# Antibody interface edits against a Flavobacteriia S4 domain protein

The target was the RNA-binding S4 domain-containing protein from Flavobacteriia.

Target sequence: MDKKNFKLKEGQPYITLNNLLQVVGIAQTGGHAKIIIQNEEVLVNGLVETRIRNKLVIGDVINTNNIQIEIE

Starting antibody Fv, with each chain numbered sequentially: VH: QVQLVQSGAEVKKPGASVKVSCKAFGYTFTDGQMHWVRQAPGQGLEWVGWILLRSGKTKYAQKFQGRVTMTRDTSISTAYMELSRLRSDDTAVYYCAREIRDDYGKPTFVWGQGTMVTVSS VL: DIQMTQSPSSVSASVGDRVTIACRASQDILKLLNWYQQRPGKAPQLLIYAASNLQSGVPSRFSGSGSGTDFTLTINSLQPEDFATYYCQQLYNNKWTFGGGTKLEIK

Predicted structure:
Amino acid sequence: MDKKNFKLKEGQPYITLNNLLQVVGIAQTGGHAKIIIQNEEVLVNGLVETRIRNKLVIGDVINTNNIQIEIE
Amino acid sequence: QVQLVQSGAEVKKPGASVKVSCKAFGYTFTDGQMHWVRQAPGQGLEWVGWILLRSGKTKYAQKFQGRVTMTRDTSISTAYMELSRLRSDDTAVYYCAREIRDDYGKPTFVWGQGTMVTVSS
Amino acid sequence: DIQMTQSPSSVSASVGDRVTIACRASQDILKLLNWYQQRPGKAPQLLIYAASNLQSGVPSRFSGSGSGTDFTLTINSLQPEDFATYYCQQLYNNKWTFGGGTKLEIK
């Protein structure tokens, strides 16, 4: 399992789940991110997340595609 | 306000089945998963399993595999847990519970009020 | 599967005291640990999520700390309404595991 951190920009209170998946390269497009999320392939803090635009904040842990991402 | 409302208390004989319902209010029902947890009198909390509310996929604790079935009816925002071949040590309060998130991404965990299931001869 | 060991199983304390309750996970669970308060005859209520985040409406005398395998819940200046049983819960592996509980009795 690959572990990585994603740092929010200064003054940025969150990133949405679909945007996170695109920025980190797990999804190629917004449509690809939507498919991954709605196929129940993403955990947020150990729970399946199906809300495409779920707001991720500092301390959230995302698991998908054998990658673990911590928001910082 | 988000709320989970469970069906009423049940008294069953050994060998019977029970089906507990959990109706959701004030939140989009199909987003995420519903967990079931039980608590025998005077004992701690014991996880039974979960159901993914959109797909209906389930995961059960090994102890309950083969005796528990979790389902949902999305048209009435209701989840169900059925436990079969009941025995006296299945006497417990059964809870449904789920994670929800507010508009800012902050989670909370909402629990039903509990359903007492008593198994006695 | 992940085991959660919670201690002590019970504690007796006076109003105004500081109480600390511990949970230990059998493996690294990051910060994916909740603390609940359960009053007799009631469903559990969330106090702390993600090890250290105070749920809205929970008094500031409650705090949580830890990450990895060792976690604590602290109640500063214990109040009469804090008489309850407390549970930790891990969420790391999309299965819930609860600690055995700590019954807090007020002298």

All structures and binding effects described here were computed, and experiments would be needed to confirm them.

## Heavy-chain contacts around target Leu47

The first candidate, heavy-chain Q33H in CDR-H1, left predicted binding essentially unchanged. Gln33 had rested against target Leu47 and hydrogen-bonded to the backbone of target Val48, whereas histidine only packed against Val48.

The pose shifted, and heavy-chain Tyr27 and Asp31 lost their contacts with target Arg51. In exchange, heavy-chain Arg101, Asp102 and Asp103 formed hydrogen bonds with target Val48, Arg51 and Lys55, respectively. These changes may have offset one another, and the starting design remained the parent sequence.

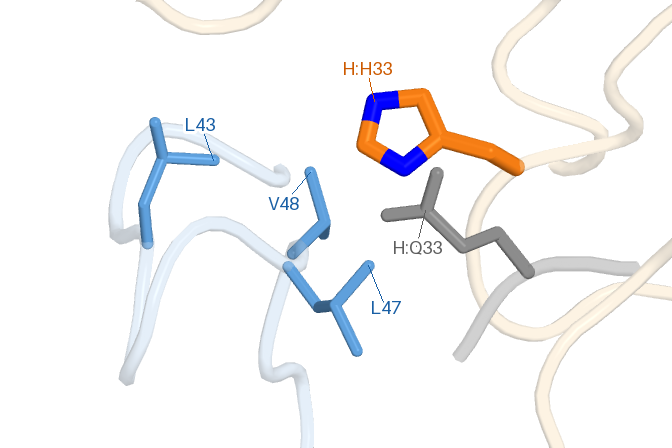
Heavy-chain Q33H, with the old side chain in gray, the new one in orange, and target Leu43, Leu47 and Val48 in blue. Throughout, dashed lines are the polar contacts of just the one model drawn; the text counts only contacts that most of the models share.

With heavy-chain E99H in CDR-H3, predicted affinity stayed about the same. Glutamate and histidine both lay against target Leu47, which suggested that this nonpolar contact did not depend on a negative charge. The edit was not kept.

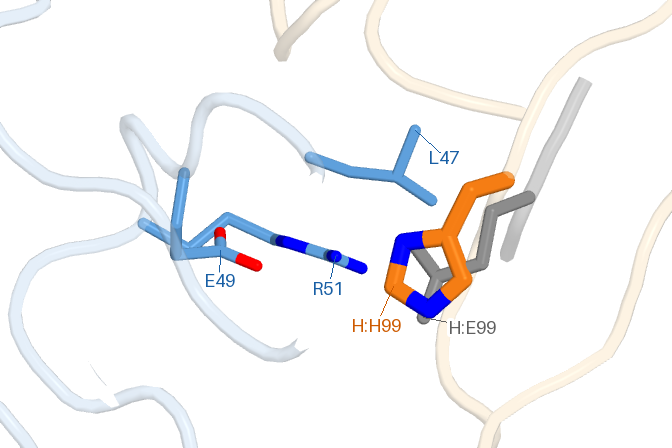
Heavy-chain E99H near target Leu47, Glu49 and Arg51.

## Heavy-chain contacts with target Asp60 and Glu40

Heavy-chain R101I in CDR-H3 caused a large predicted loss of binding. Arg101 had formed a salt bridge with target Asp60 and packed against target Arg51, despite their like charges. Isoleucine is short, branched and nonpolar, so it probably suited this charged patch poorly. The candidate had no reliable modelled pose from which to read new contacts.

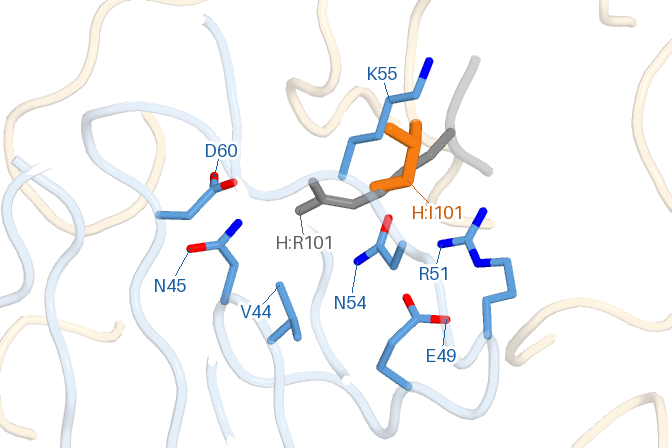
Heavy-chain R101I among target residues including Glu49, Arg51 and Asp60.

Predicted binding was also sharply reduced by heavy-chain R101Y, and the antibody's placement was again uncertain. Tyrosine offers a flat packing surface and a hydroxyl group, but these apparently could not replace arginine's flexible reach, positive charge and hydrogen-bond donors. Arg101 was retained.

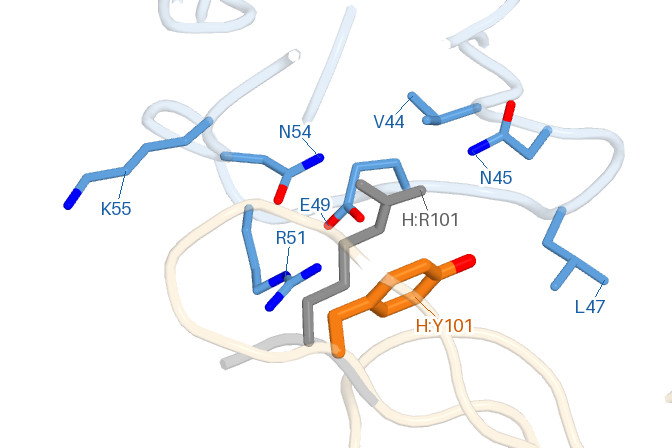
Heavy-chain R101Y with nearby target residues including Val44, Leu47 and Arg51.

The modelled interface deteriorated severely with heavy-chain S55H in CDR-H2. Ser55 had hydrogen-bonded to target Glu40. Histidine can donate a hydrogen bond too, but its ring may have been too large to do so from the same spot. No dependable pose emerged to check that explanation.

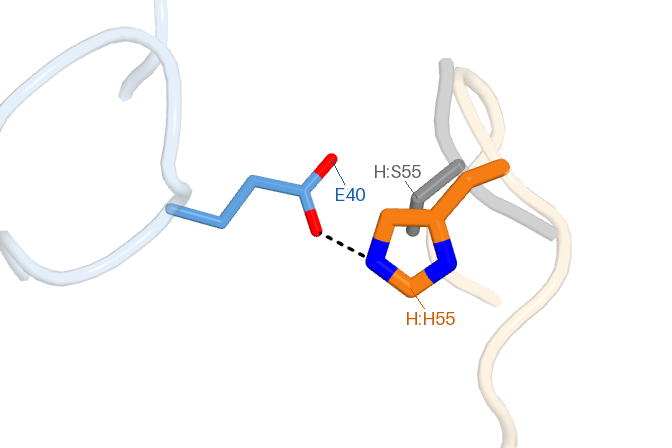
Heavy-chain S55H beside target Glu40.

Heavy-chain S55I was likewise predicted to diminish binding greatly. An isoleucine side chain cannot hydrogen-bond to target Glu40, and this complex could not be modelled with confidence either. Since both a polar and a nonpolar replacement fared badly, the site seemed to prefer a small hydrogen-bond donor. The parent sequence kept Ser55.

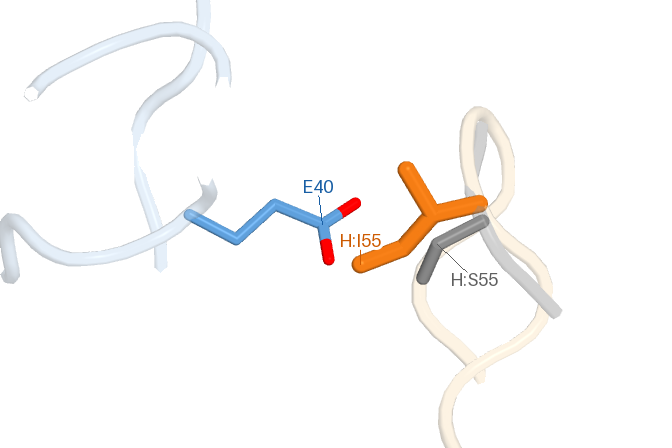
Heavy-chain S55I near target Glu40, with the candidate overlaid on the parent's pose.

## Contacts near target Asn45 and Arg51

Light-chain L32V in CDR-L1 made little difference to predicted affinity. Leu32 had packed against target Asn45, and valine touched both Asn45 and Val61 in a shifted pose. Heavy-chain Arg101 gained contacts with target Leu47, and the backbone of heavy-chain Asp102 bonded to target Arg51.

Meanwhile, heavy-chain Tyr27 and Asp31 released target Arg51, and heavy-chain Gln33 lost its bond to the target Val48 backbone. The smaller hydrophobic residue appeared to be tolerated, but it was not adopted.

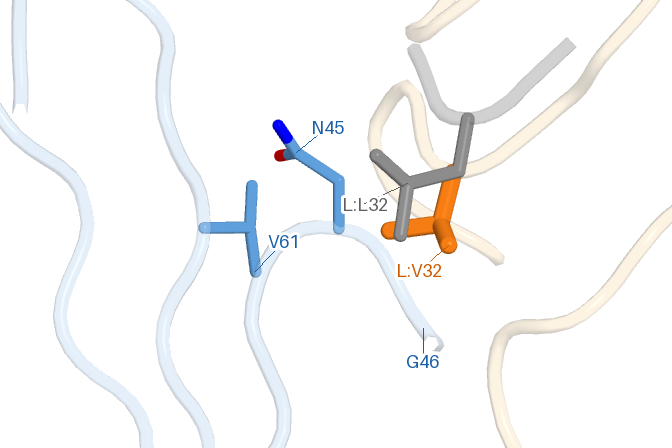
Light-chain L32V with target Asn45, Gly46 and Val61.

Predicted affinity was much lower after heavy-chain D31K in CDR-H1. Asp31 had lain against target Arg51, so the edit put a positive charge where a negative one had faced arginine. Repulsion was a plausible cause, although the resulting pose was too uncertain to show it. The edit was discarded.

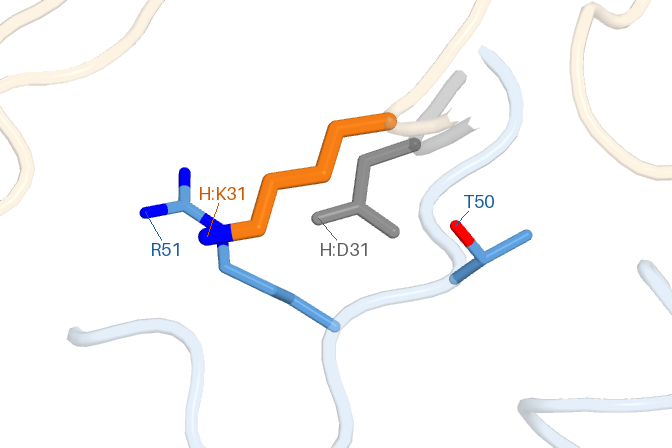
Heavy-chain D31K near target Thr50 and Arg51.

Heavy-chain R101Q brought a steep predicted loss and yielded no trustworthy pose. Glutamine can hydrogen-bond, but it is shorter than arginine and cannot form the salt bridge with target Asp60. Together with the isoleucine and tyrosine candidates, this suggested that neither packing nor polarity alone was enough here. The starting design was still the parent sequence.

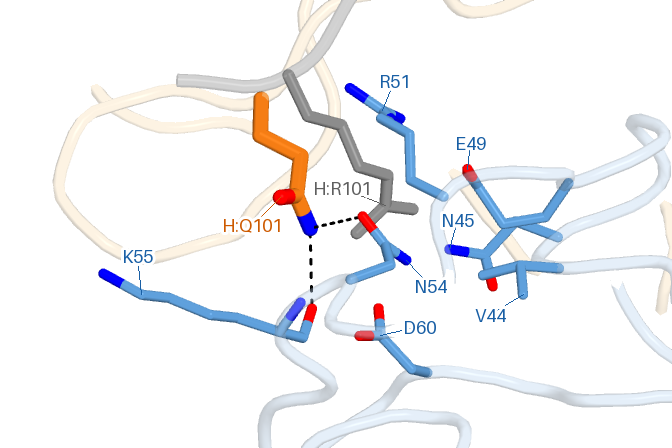
Heavy-chain R101Q among target residues including Arg51, Asn54, Lys55 and Asp60.

## CDR-L3 beside target Gly46

Light-chain N94G improved predicted binding, and this candidate became the parent sequence. Asn94 had packed against target Leu43 and shared a backbone-to-backbone hydrogen bond with target Gly46. Glycine only grazed target Asn45, Gly46 and Leu47, while heavy-chain Phe109 and light-chain Leu91 lost their packing against Leu47.

The contacts did not explain the predicted gain. One possibility was that glycine, which allows a wider range of backbone angles, relieved strain in the loop.

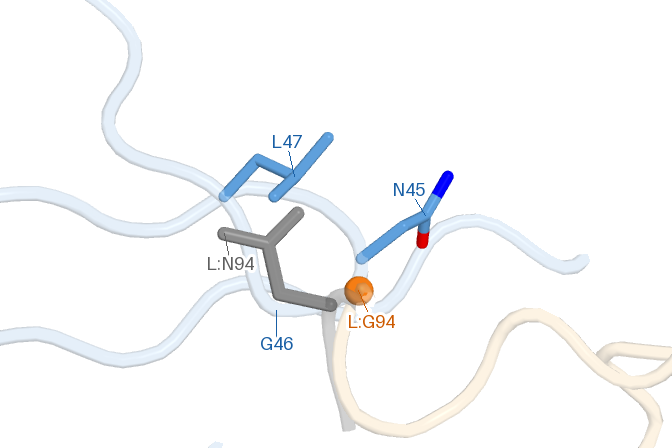
Light-chain N94G near target Asn45, Gly46 and Leu47, with the earlier antibody overlaid on the new pose.

Light-chain N93L was predicted to boost binding further and was carried forward alongside N94G. Asn93 had made only a glancing contact with target Gly46, whereas leucine packed against target Met1 and Asn63. Burying nonpolar surface there probably helped.

The pose also moved. Heavy-chain Gln33 added packing against target Val48, and heavy-chain Arg101 settled against target Leu47 and bonded to the Val48 backbone. Heavy-chain Asp31 left target Arg51, and a hydrogen bond from the heavy-chain Asp103 backbone to target Lys55 was lost. Arg101 also gave up its salt bridge with target Asp60, which suggested that its value went beyond that charge pair.

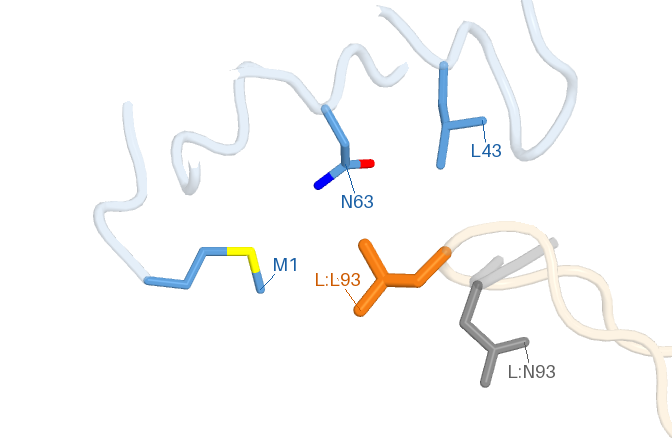
Light-chain N93L near target Met1, Leu43 and Asn63, with the earlier antibody overlaid on the new pose.

## The CDR3 loops near target Lys55 and Asn63

Heavy-chain D103E in CDR-H3 reduced predicted binding. In the parent sequence, Asp103 had a backbone-to-backbone hydrogen bond with target Lys55. Glu103 still bonded to Lys55 through its own backbone, but the pairing between the two backbones was gone, and neighboring heavy-chain Tyr104 lost contact with target Tyr14. Because the charge was conserved, the extra side-chain length probably disturbed the loop's fit. Asp103 stayed.

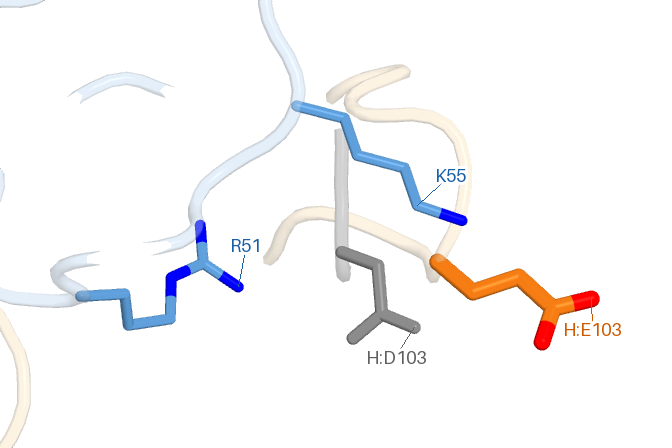
Heavy-chain D103E beside target Arg51 and Lys55.

With light-chain L93K, the modelled interface deteriorated sharply. Leucine's packing against target Met1 and Asn63 disappeared, and lysine merely brushed target Gly46, much as asparagine had.

In the shifted pose, heavy-chain Tyr27 and Asp31 returned to target Arg51, and heavy-chain Arg101 bonded to the target Lys55 backbone. However, heavy-chain Gln33, Leu52 and Arg101 lost packing against target Val48, Glu40 and Leu47, respectively. Light-chain Leu93 thus seemed to influence how the whole antibody sat, and it was retained.

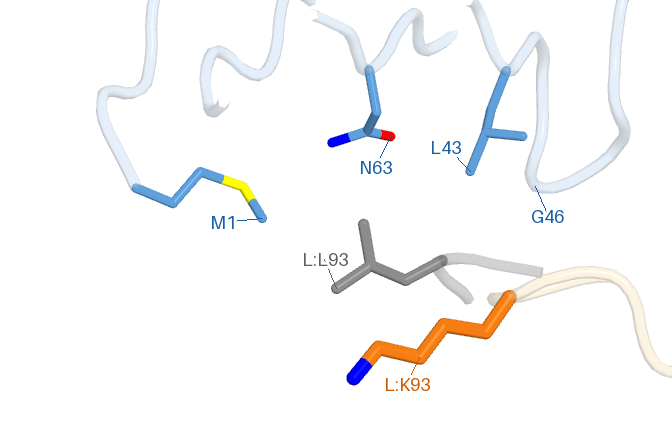
Light-chain L93K with target Met1, Leu43, Gly46 and Asn63.

Predicted affinity was lower for heavy-chain Y104H. Tyr104 had packed against target Tyr14, Lys55 and Val57, while histidine found no consistent contact. Heavy-chain Arg101 also lost its packing against target Leu47 and its backbone bond to target Arg51, and heavy-chain Asp103 lost its backbone pairing with target Lys55. The larger ring probably helped hold this stretch of CDR-H3 in place. The edit was dropped.

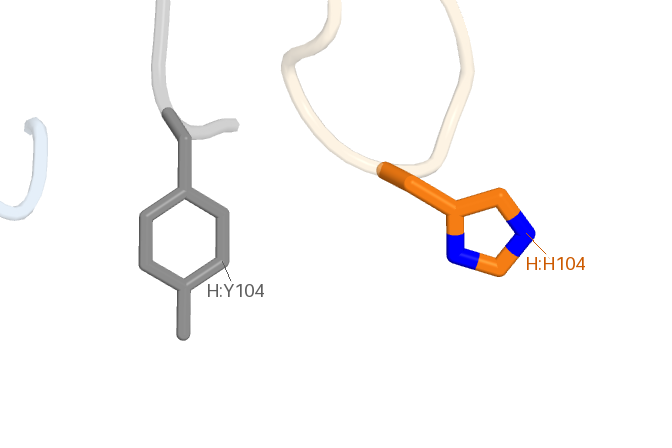
Heavy-chain Y104H, with the earlier antibody overlaid on the new pose and no target residue close enough to draw.

Heavy-chain G105N produced a predicted gain in binding and was kept. Gly105 had scarcely reached target Arg51 and Asn54. Asparagine hydrogen-bonded to both, as well as to target Asp60 and the backbone of target Lys55. Its amide can both donate and accept hydrogen bonds, which likely suited this mixture of charged and neutral partners. A contact between light-chain Leu91 and target Leu47, which came and went across the models, was lost.

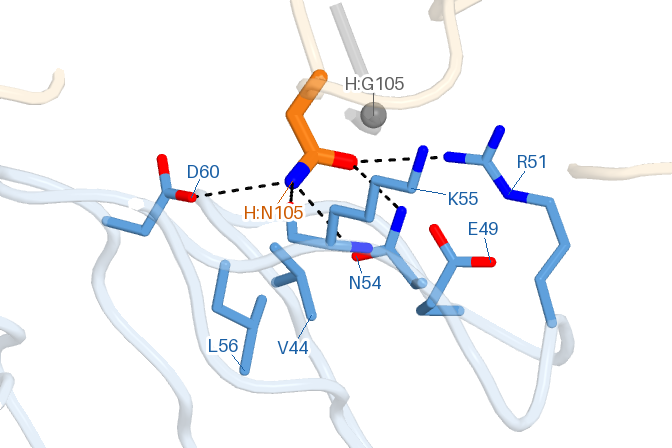
Heavy-chain G105N among target residues including Arg51, Asn54, Lys55 and Asp60.

## The interface as a whole

The best design combined light-chain N94G and N93L with heavy-chain G105N. Its interface was modelled with confidence, and its predicted binding was greatly improved over the starting design.

Final sequence: VH: QVQLVQSGAEVKKPGASVKVSCKAFGYTFTDGQMHWVRQAPGQGLEWVGWILLRSGKTKYAQKFQGRVTMTRDTSISTAYMELSRLRSDDTAVYYCAREIRDDYNKPTFVWGQGTMVTVSS VL: DIQMTQSPSSVSASVGDRVTIACRASQDILKLLNWYQQRPGKAPQLLIYAASNLQSGVPSRFSGSGSGTDFTLTINSLQPEDFATYYCQQLYLGKWTFGGGTKLEIK

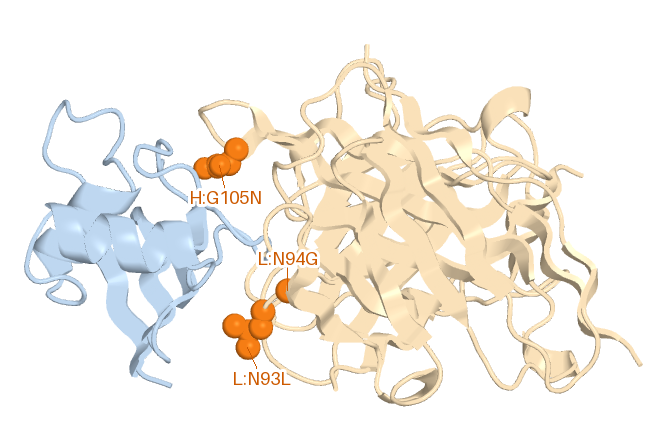
The final complex, with the target in pale blue, the antibody in pale orange, and side chains that differ from the start as orange spheres.

The predictions favored a CDR-H3 that combined packing with closely fitted hydrogen bonds. Heavy-chain Arg101 lay against target Leu47 and reached the target Val44 backbone, while the backbones of heavy-chain residues 101 to 103 engaged target Arg51 and Lys55. The loop did best with a short aspartate at 103, a large aromatic tyrosine at 104 and a compact asparagine amide at 105. Elsewhere on the heavy chain, Gln33 and Leu52 covered target Leu47, Val48 and Glu40, and the small hydroxyl side chain of Ser55 bonded to Glu40.

On the light chain, the models preferred hydrophobic Leu93 against target Asn63, followed by glycine at 94. Light-chain Leu30 and Leu32 packed around target Val61, with valine tolerated at 32, and light-chain Tyr92 engaged target Gln68.

The predictions argued against replacing heavy-chain Arg101, enlarging Ser55, lengthening Asp103 or shrinking Tyr104 to histidine. They also disfavored lysine at light-chain 93 and, in the starting design, at heavy-chain 31 beside target Arg51.